A phenylalanine at the end of a helix, followed by two glycines, is the landmark of this site on probable non-specific lipid-transfer protein 2 from maize (Zea mays). The binder facing it is a nanobody.

Target sequence: ANPCNPAQLTPCAGPALFGGAVPPACCAQLRAQQGCLCGYARSPNYGSYIRSPNAARLFAICNLPMPRCR

Starting nanobody: QVQLQESGGGLVQAGGSLRLSCTTSGRTSGVRYISWFRQAPGEEREFVGAIDIIDGTLYYADSVKGRFTISRDNAKNTFYLQMNSLKTEDTAVYYCAAVVIIANGDLIIRYYWGQGTQVTVSS

In silico complex, binder last:
């Protein structure tokens, strides 16, 4: 099992910040940490990036559902 | 704390070329990207391009793709923005920035900015 570890999502940072190609390591971590994503979305430091249109693009490219957080 | 200094700005005619330099110094731990932004008068700062200093991945805004190229000095702390086929719309103050990622139980993203260098493209 993969514990929630936001540091492992670093390969997603560039694509989330700047657009462009999404590395396989980013998609792998998004897939591995799907159960963690809503917790991350609540972060005051980076949660807005997760709810952004750039993040929606990442999920689409990786063929993953965008998390729906309540 | 990391420090950045831009140079190479100036006046150039449309269609011309210019190369900007960004020299980094000081404490570089945690720096993941070197990026270029620009800001025209009365507008918000606009992303131009970035380089991932770990794996070399390059990012460009659509408005500059194919015209601007980011490169890095071998083993040195200098990054270049080669600007070709310049248009009057490229007129702006150009900034380089270091993007620091801190991952210590949370994820923090910080930008450190240079002073900026003016690029003016005349017709």
């Amino acid at each position: 099992a993969n514990p929630c570890n936001p540091a492992q999502l670093t390969p997603c940072a560039g694509p989330a910040l700047f657009g462009g190609a999404v590395p396989p390591a980013c998609c792998a971590q998004l897939r591995a940490q799907q159960g963690c994503l809503c917790g991350y979305a609540r972060s005051p430091n980076y949660g807005s990036y997760i709810r952004s249109p750039n993040a929606a693009r990442l999920f689409a490219i990786c063929n993953l559902p965008m998390p729906r957080c309540r | 704390q990391v420090q950045l200094q831009e140079s190479g700005g100036g006046l150039v005619q449309a269609g011309g070329s210019l190369r900007l330099s960004c020299t980094t110094s000081g404490r570089t731990s945690g720096v993941r990207y070197i990026s270029w932004f620009r800001q025209a008068p009365g507008e918000e700062r606009e992303f131009v391009g970035a380089i991932d200093i770990i794996d070399g991945t390059l990012y460009y805004a659509d408005s500059v793709k194919g015209r601007f190229t980011i490169s890095r000095d071998n083993a040195k702390n200098t990054f270049y923005l080669q600007m070709n086929s310049l248009k009057t719309e490229d007129t702006a103050v150009y900034y380089c920035a270091a993007v620091v990622i801190i991952a210590n139980g949370d994820l923090i993203i910080r930008y450190y900015w240079g002073q900026g260098t003016q690029v003016t493209v005349s017709s």

Every structure and effect on binding here is computed, and none is measured. Numbering is sequential along each chain, not by an antibody scheme, and all substitutions are in the binder.

At the start, target Phe18 is surrounded by the binder's Tyr33 and Ser35 (CDR1), Phe47 (framework), and Ala50 and Tyr59 (CDR2). CDR3 reaches target Ala7, Leu17, Asn45, Tyr46 and Tyr49. Each trial modifies the best design so far, called the reference, and is judged against it.

## Trial 1: Y59L+G105Y+D106N

The predicted verdict on Y59L+G105Y+D106N is greatly reduced binding. In the reference, binder Tyr59 lies against target Gly14, Pro15, Phe18 and Gly19. In CDR3, Gly105 grazes target Pro6, and Asp106 hydrogen-bonds to target Asn45 and Tyr46. The variant removes a ring, adds bulk and drops a charge all at once, and it cannot be placed reliably, so the cause stays open.

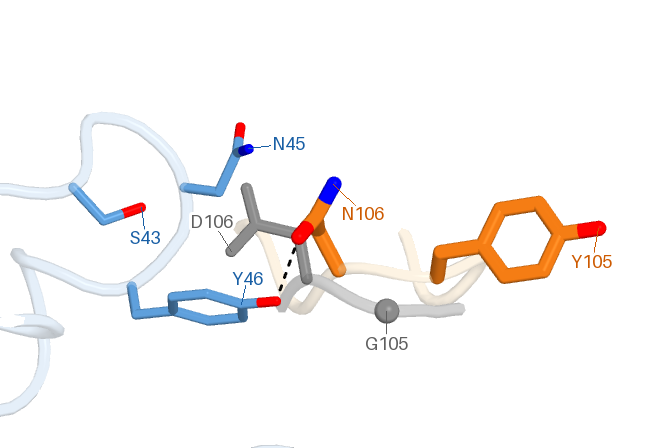
D106N and G105Y near target Ser43, Asn45 and Tyr46, with old side chains gray, new ones orange and target residues blue. Here and below, any dashes link polar atoms that lie close in one sampled model; only those that persist from model to model count as bonds in the text.

## Trial 2: Y33W

The modelled interaction of the Y33W variant keeps roughly the strength of the reference, which stays in place. Like tyrosine, tryptophan covers target Ala13, Gly14 and Phe18. It also reaches target Leu17 but gives up the hydrogen bond to the Gly14 backbone. This position appears to have room for a larger aromatic ring.

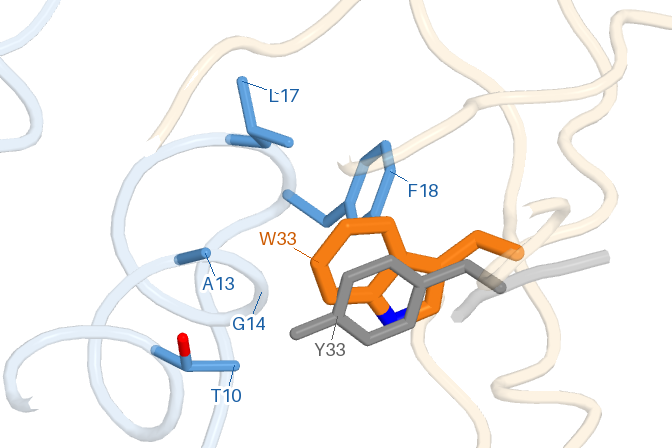
Y33W beside target Ala13, Gly14, Leu17 and Phe18.

## Trial 3: R32Y+I108T

With R32Y+I108T, the binder is expected to bind less tightly. Arg32 in CDR1 only brushes target Thr10, while Ile108 in CDR3 rests on target Asn45. The smaller, more polar threonine might weaken that contact, but there is no dependable model of the complex, and neither substitution can be singled out.

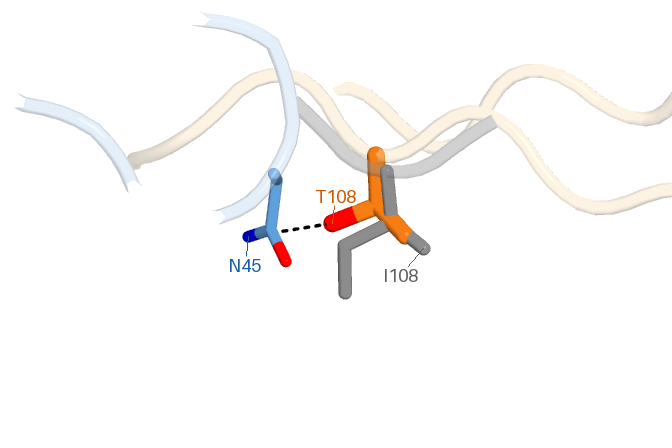
I108T next to target Asn45.

## Trial 4: R32Y+A103V+G105M

The prediction flags R32Y+A103V+G105M as possibly neutral for affinity, and the reference stands. Binder Tyr32 remains marginal at target Thr10, Val103 keeps alanine's contact with target Ala7, and Met105 finds no lasting partner. The new side chains seem tolerated because they sit at the edge of the interface. Since R32Y is harmless in this company, suspicion for the previous loss shifts toward I108T.

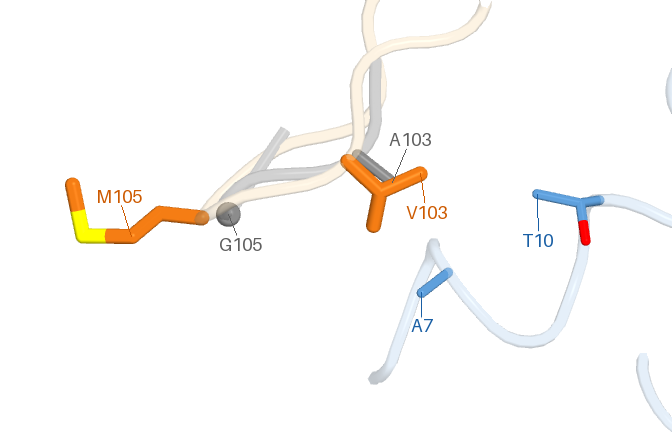
A103V and G105M with target Ala7 and Thr10.

## Trial 5: D106V

The computed verdict on D106V is essentially unchanged binding, so it is not kept. Valine cannot make aspartate's hydrogen bonds to target Asn45 and Tyr46, and only skims target Ala7 and Tyr46. Meanwhile, binder Leu107 gains a contact with target Thr10 and a backbone hydrogen bond to Tyr46, which may offset the loss.

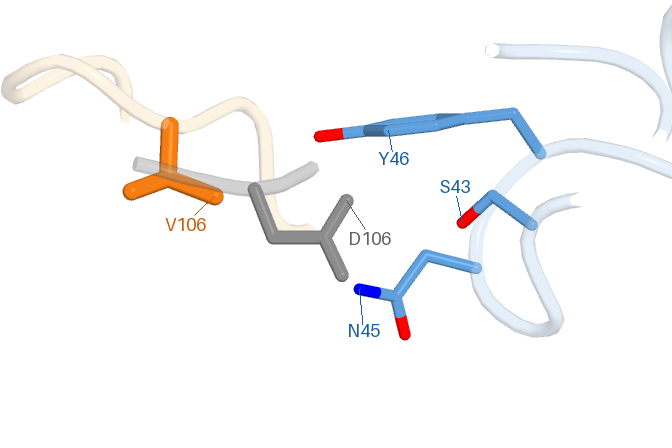
D106V near target Ser43, Asn45 and Tyr46.

## Trial 6: Y59Q+I101H+A103L

The Y59Q+I101H+A103L variant is predicted to interact far more weakly than the reference. Glutamine replaces the CDR2 ring beside target Phe18, histidine brings polarity close to target Thr10 and Ala13, and leucine adds bulk at target Ala7. No trustworthy pose emerges to show which change matters.

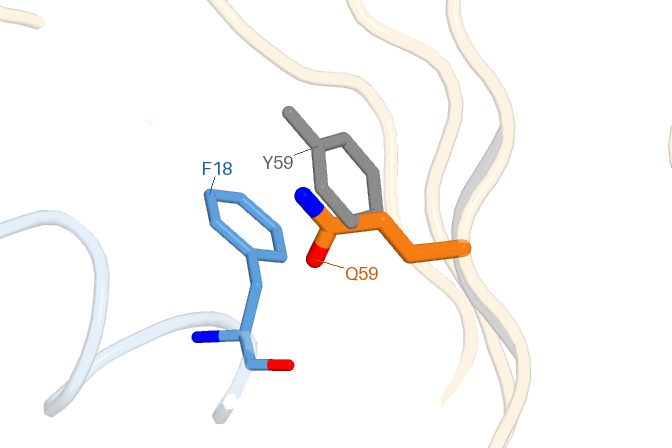
Y59Q near target Phe18, with the old binder laid onto the new pose.

## Trial 7: Y33T+D106V

With Y33T+D106V, the binder is expected to bind much less tightly, and its placement is uncertain. D106V alone is neutral on this same reference, which points to Y33T. Threonine keeps a hydroxyl but is probably too short to span target Ala13, Gly14 and Phe18 as tyrosine and tryptophan do.

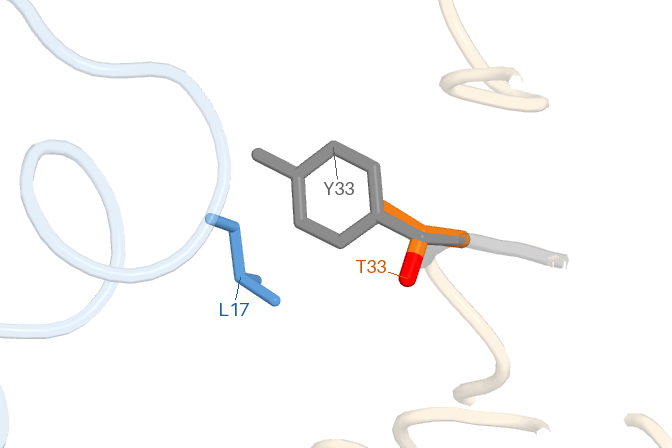
Y33T near target Leu17, with the old binder superimposed on the new pose.

## Trial 8: D106N+L107F+Y111V

D106N+L107F+Y111V is flagged for a predicted loss of affinity. In the reference CDR3, Asp106 and Leu107 both engage target Tyr46, and Tyr111 lightly touches target Leu17 and Phe18. Phenylalanine could crowd the first area, or valine could fall short of the second, but the variant gives no reliable structure to check either idea.

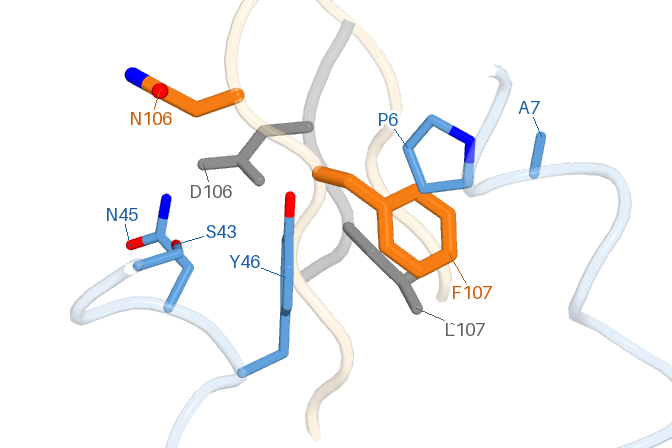
L107F and D106N among target Pro6, Ala7, Asn45 and Tyr46.

## Trial 9: N104S+D106E+Y111F

For N104S+D106E+Y111F, the predicted verdict is about the same binding, leaving the reference as it is. Binder position 104 still has no steady contact. Glu106 keeps the hydrogen bond to target Asn45 but not the one to Tyr46, while binder Phe111 settles against target Leu17. Small gains and losses plausibly cancel.

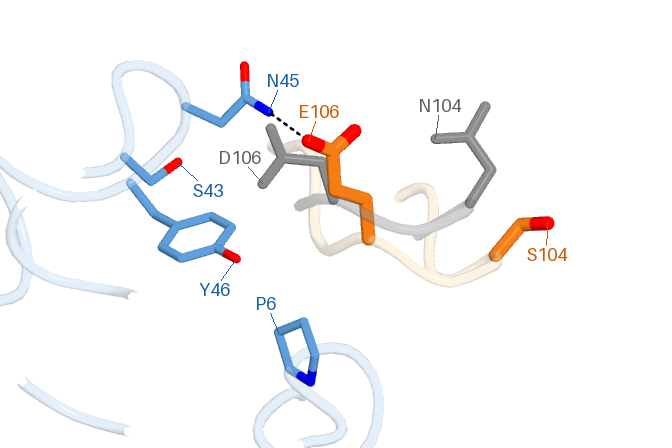
D106E and N104S with target Pro6, Ser43, Asn45 and Tyr46.

## Trial 10: D106L

The computed interaction of the D106L variant roughly matches the reference and does not displace it. Leucine loses the hydrogen bonds and sits loosely by target Pro6, Ala7 and Tyr46. As with valine, its neighbour may compensate: binder Leu107 now meets target Leu9 and Thr10, and trades its packing on Tyr46 for a backbone hydrogen bond.

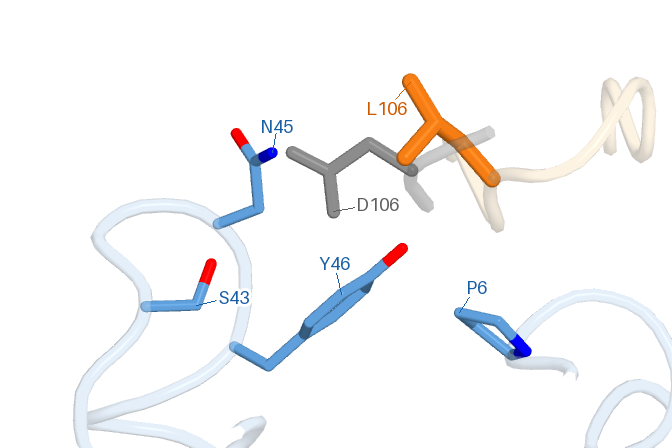
D106L near target Pro6, Ser43, Asn45 and Tyr46.

## Trial 11: A50F

With A50F, the binder is expected to bind far less tightly. Ala50 in CDR2 meets target Phe18 with just a methyl group. The variant has no well-defined pose, but a likely explanation is that the added ring fills the space the target's own ring needs.

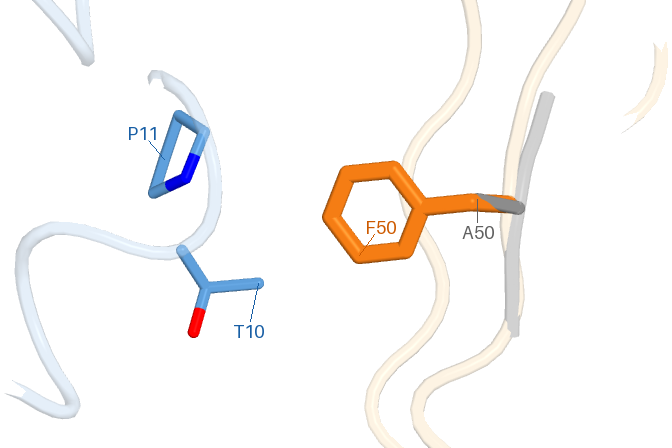
A50F with target Thr10 and Pro11, the old binder overlaid on the new pose.

## Trial 12: S29E+G30N+Y111W

S29E+G30N+Y111W is flagged for a predicted affinity gain and becomes the reference. CDR1 positions 29 and 30 make no steady contact before or after. Where Tyr111 only grazes the target, Trp111 presses on target Phe18 and hydrogen-bonds to Tyr49, as suits a broad ring carrying an NH donor. Binder Tyr33 also gains contact with target Leu17, and the backbone of binder Ile109 bonds to target Asn45. Tryptophan is a plausible contributor, but the gain belongs to the three substitutions together.

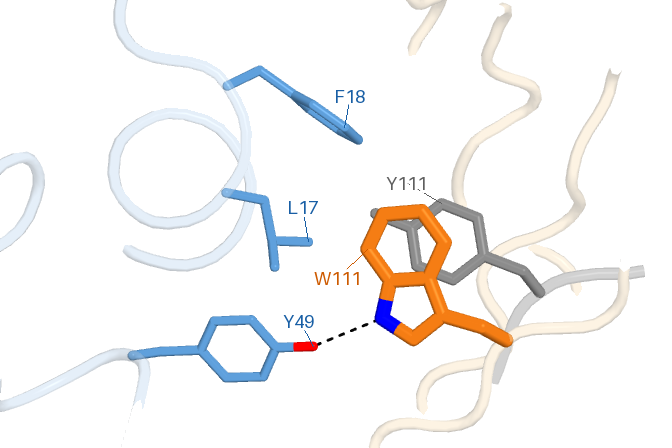
Y111W beside target Leu17, Phe18 and Tyr49.

## Trial 13: Y33F

The predicted verdict on Y33F is slightly improved binding, and it is carried forward. Removing the hydroxyl costs the hydrogen bond to the backbone of target Gly14, yet the ring still covers Ala13, Gly14, Leu17 and Phe18. A hydroxyl must shed water to enter an interface, and on this nonpolar patch its bond may not repay that cost.

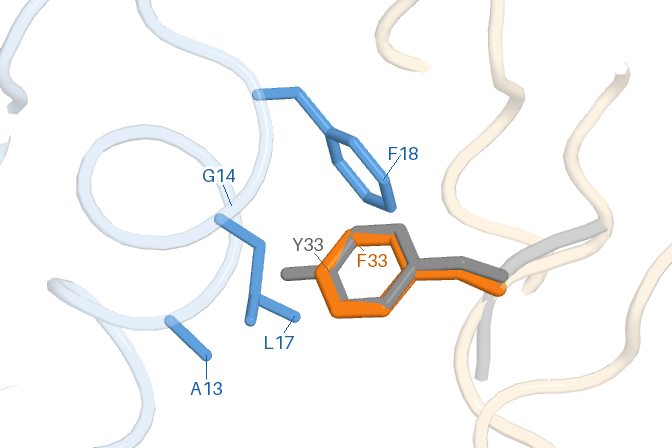
Y33F against target Ala13, Gly14, Leu17 and Phe18.

## Trial 14: D106L

On the current reference, the D106L variant's modelled interaction loses strength. Binder Asp106 now only skims target Pro6, Ala7 and Tyr46, and leucine does likewise, so the explanation may lie elsewhere. Despite some new contacts, binder Phe33 loses target Leu17, binder Leu107 loses target Tyr46, and binder Ile109 loses its backbone bond to target Asn45. A substitution that is neutral in one background can be costly in another.

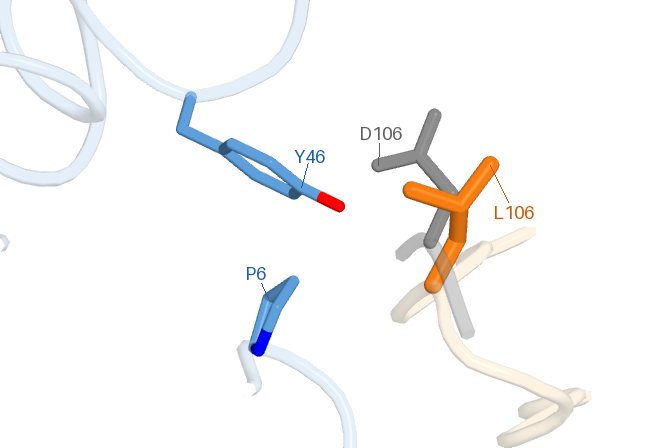
D106L beside target Pro6 and Tyr46.

## Trial 15: Y59Q

With Y59Q, the binder is expected to bind about as tightly, and Tyr59 is retained. Glutamine loses contact with target Gly14 but still lies along Phe18 and Gly19, so a ring seems dispensable here. The large loss in trial 6 may therefore reflect the accompanying substitutions or the earlier background.

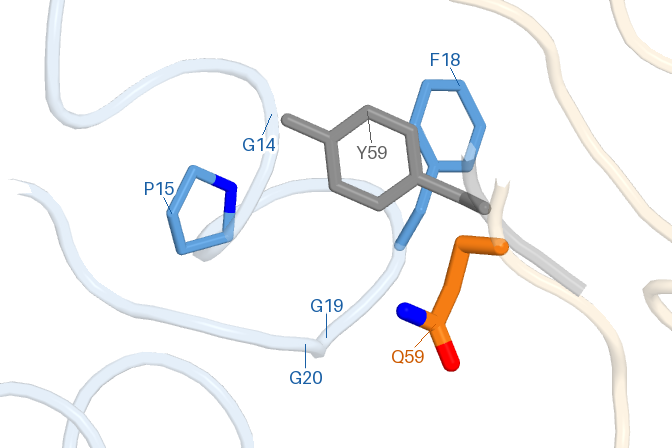
Y59Q with target Gly14, Pro15, Phe18, Gly19 and Gly20.

## Trial 16: L107I+I108N

The prediction flags an affinity gain for L107I+I108N, making it the new reference. Binder Ile107, branched closer to the backbone than leucine, keeps target Pro6 and Tyr46 and adds Ala7. Binder Asn108 only brushes target Asn45, as isoleucine does by this stage, and binder Asp106 regains a hydrogen bond to target Tyr46. The pair may seat CDR3 better, though neither substitution is tested alone.

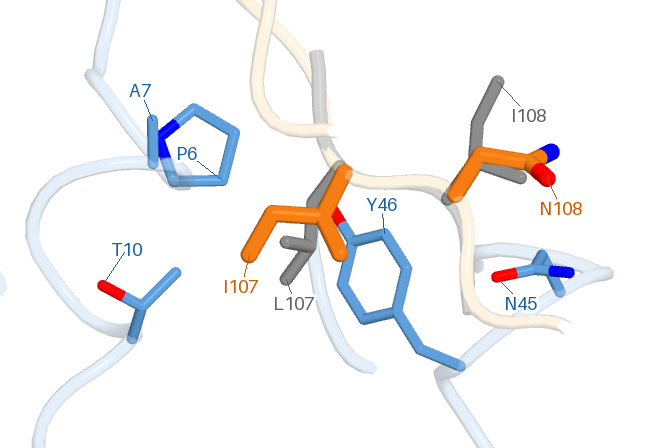
L107I and I108N among target Pro6, Ala7, Thr10, Asn45 and Tyr46.

## Trial 17: F33Y+D106E+I107L

The computed verdict on F33Y+D106E+I107L is sharply reduced binding. Binder Tyr33 recovers its bond to target Gly14, but the longer Glu106 loses aspartate's hold on target Pro6 and Tyr46, and Leu107 gives up target Ala7. The hydroxyl at position 33 has only a slight effect in trial 13, so the CDR3 changes probably matter more here, even though the earlier loop tolerates glutamate in trial 9.

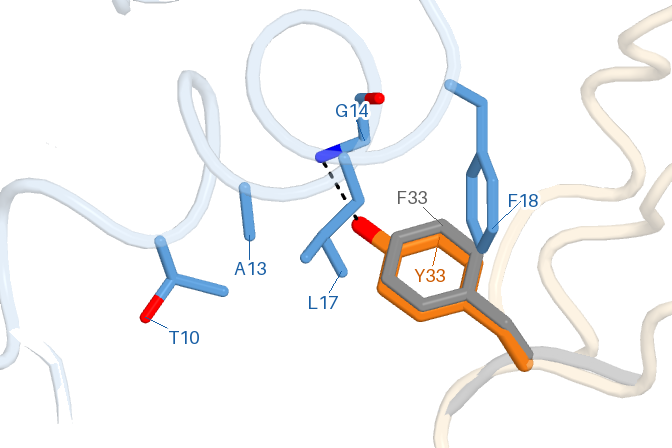
F33Y beside target Ala13, Gly14, Leu17 and Phe18.

## Trial 18: R32T+Y59V+A103I

The predicted interaction of the R32T+Y59V+A103I variant loses much strength against the reference. Binder Thr32 has no steady contact, and Ile103 stays on target Ala7. The short Val59 hardly reaches target Phe18, Gly19 and Gly20, which tyrosine covers. CDR3 also rearranges its hydrogen bonds, with Asp106 switching from target Tyr46 to Asn45. Lost reach at position 59 is a reasonable suspect, but it is not isolated.

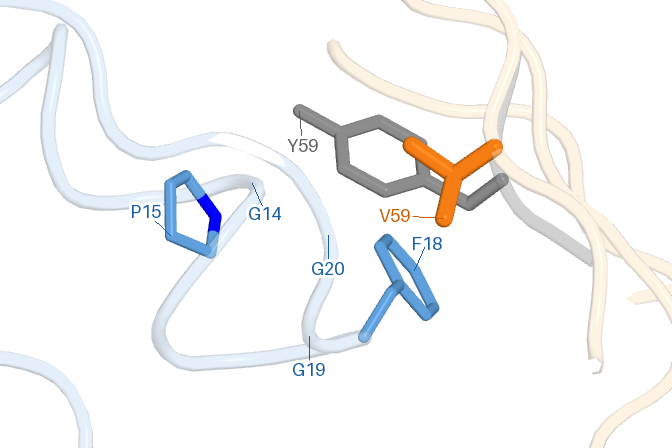
Y59V with target Gly14, Pro15, Phe18, Gly19 and Gly20.

## What this target wants

The best design comes from trial 16 and carries S29E+G30N+Y33F+L107I+I108N+Y111W. It is predicted to bind far better than the start, with moderate confidence in the modelled interface.

Final nanobody: QVQLQESGGGLVQAGGSLRLSCTTSGRTENVRFISWFRQAPGEEREFVGAIDIIDGTLYYADSVKGRFTISRDNAKNTFYLQMNSLKTEDTAVYYCAAVVIIANGDINIRWYWGQGTQVTVSS

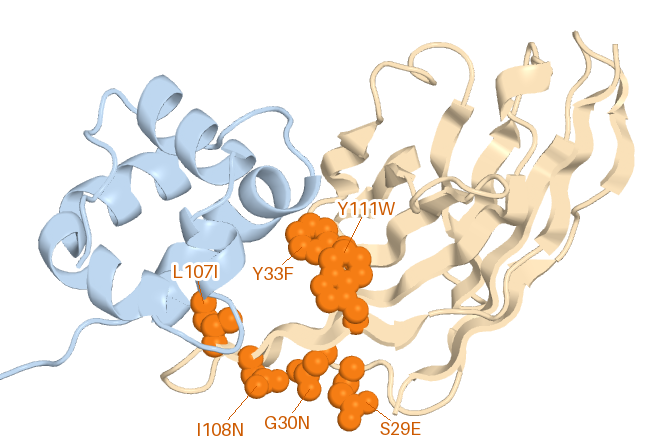
The final complex, with the target pale blue, the binder pale orange and side chains that differ from the start as orange spheres.

The predictions favor a binder that encloses target Phe18 while leaving it room. Binder Ser35, Phe47 and a small Ala50 line that space. Position 33 does best with an aromatic ring across the target helix, with phenylalanine slightly ahead of tyrosine. Position 59 accepts tyrosine or, in the later background, glutamine, both of which reach target Phe18 and Gly19. Binder Trp111, which arrives in a favorable group of substitutions, links target Phe18 and Tyr49.

Around target Pro6, Ala7, Asn45 and Tyr46, the predictions favor binder Asp106, Ile107 and Asn108 together with Ile109, combining aliphatic packing with side-chain and backbone hydrogen bonds. They disfavor a bulky ring at binder position 50, a short side chain at 33, and replacing Asp106 in the improved designs. Leucine or valine at 59 also deserves caution, though each appears only alongside other substitutions.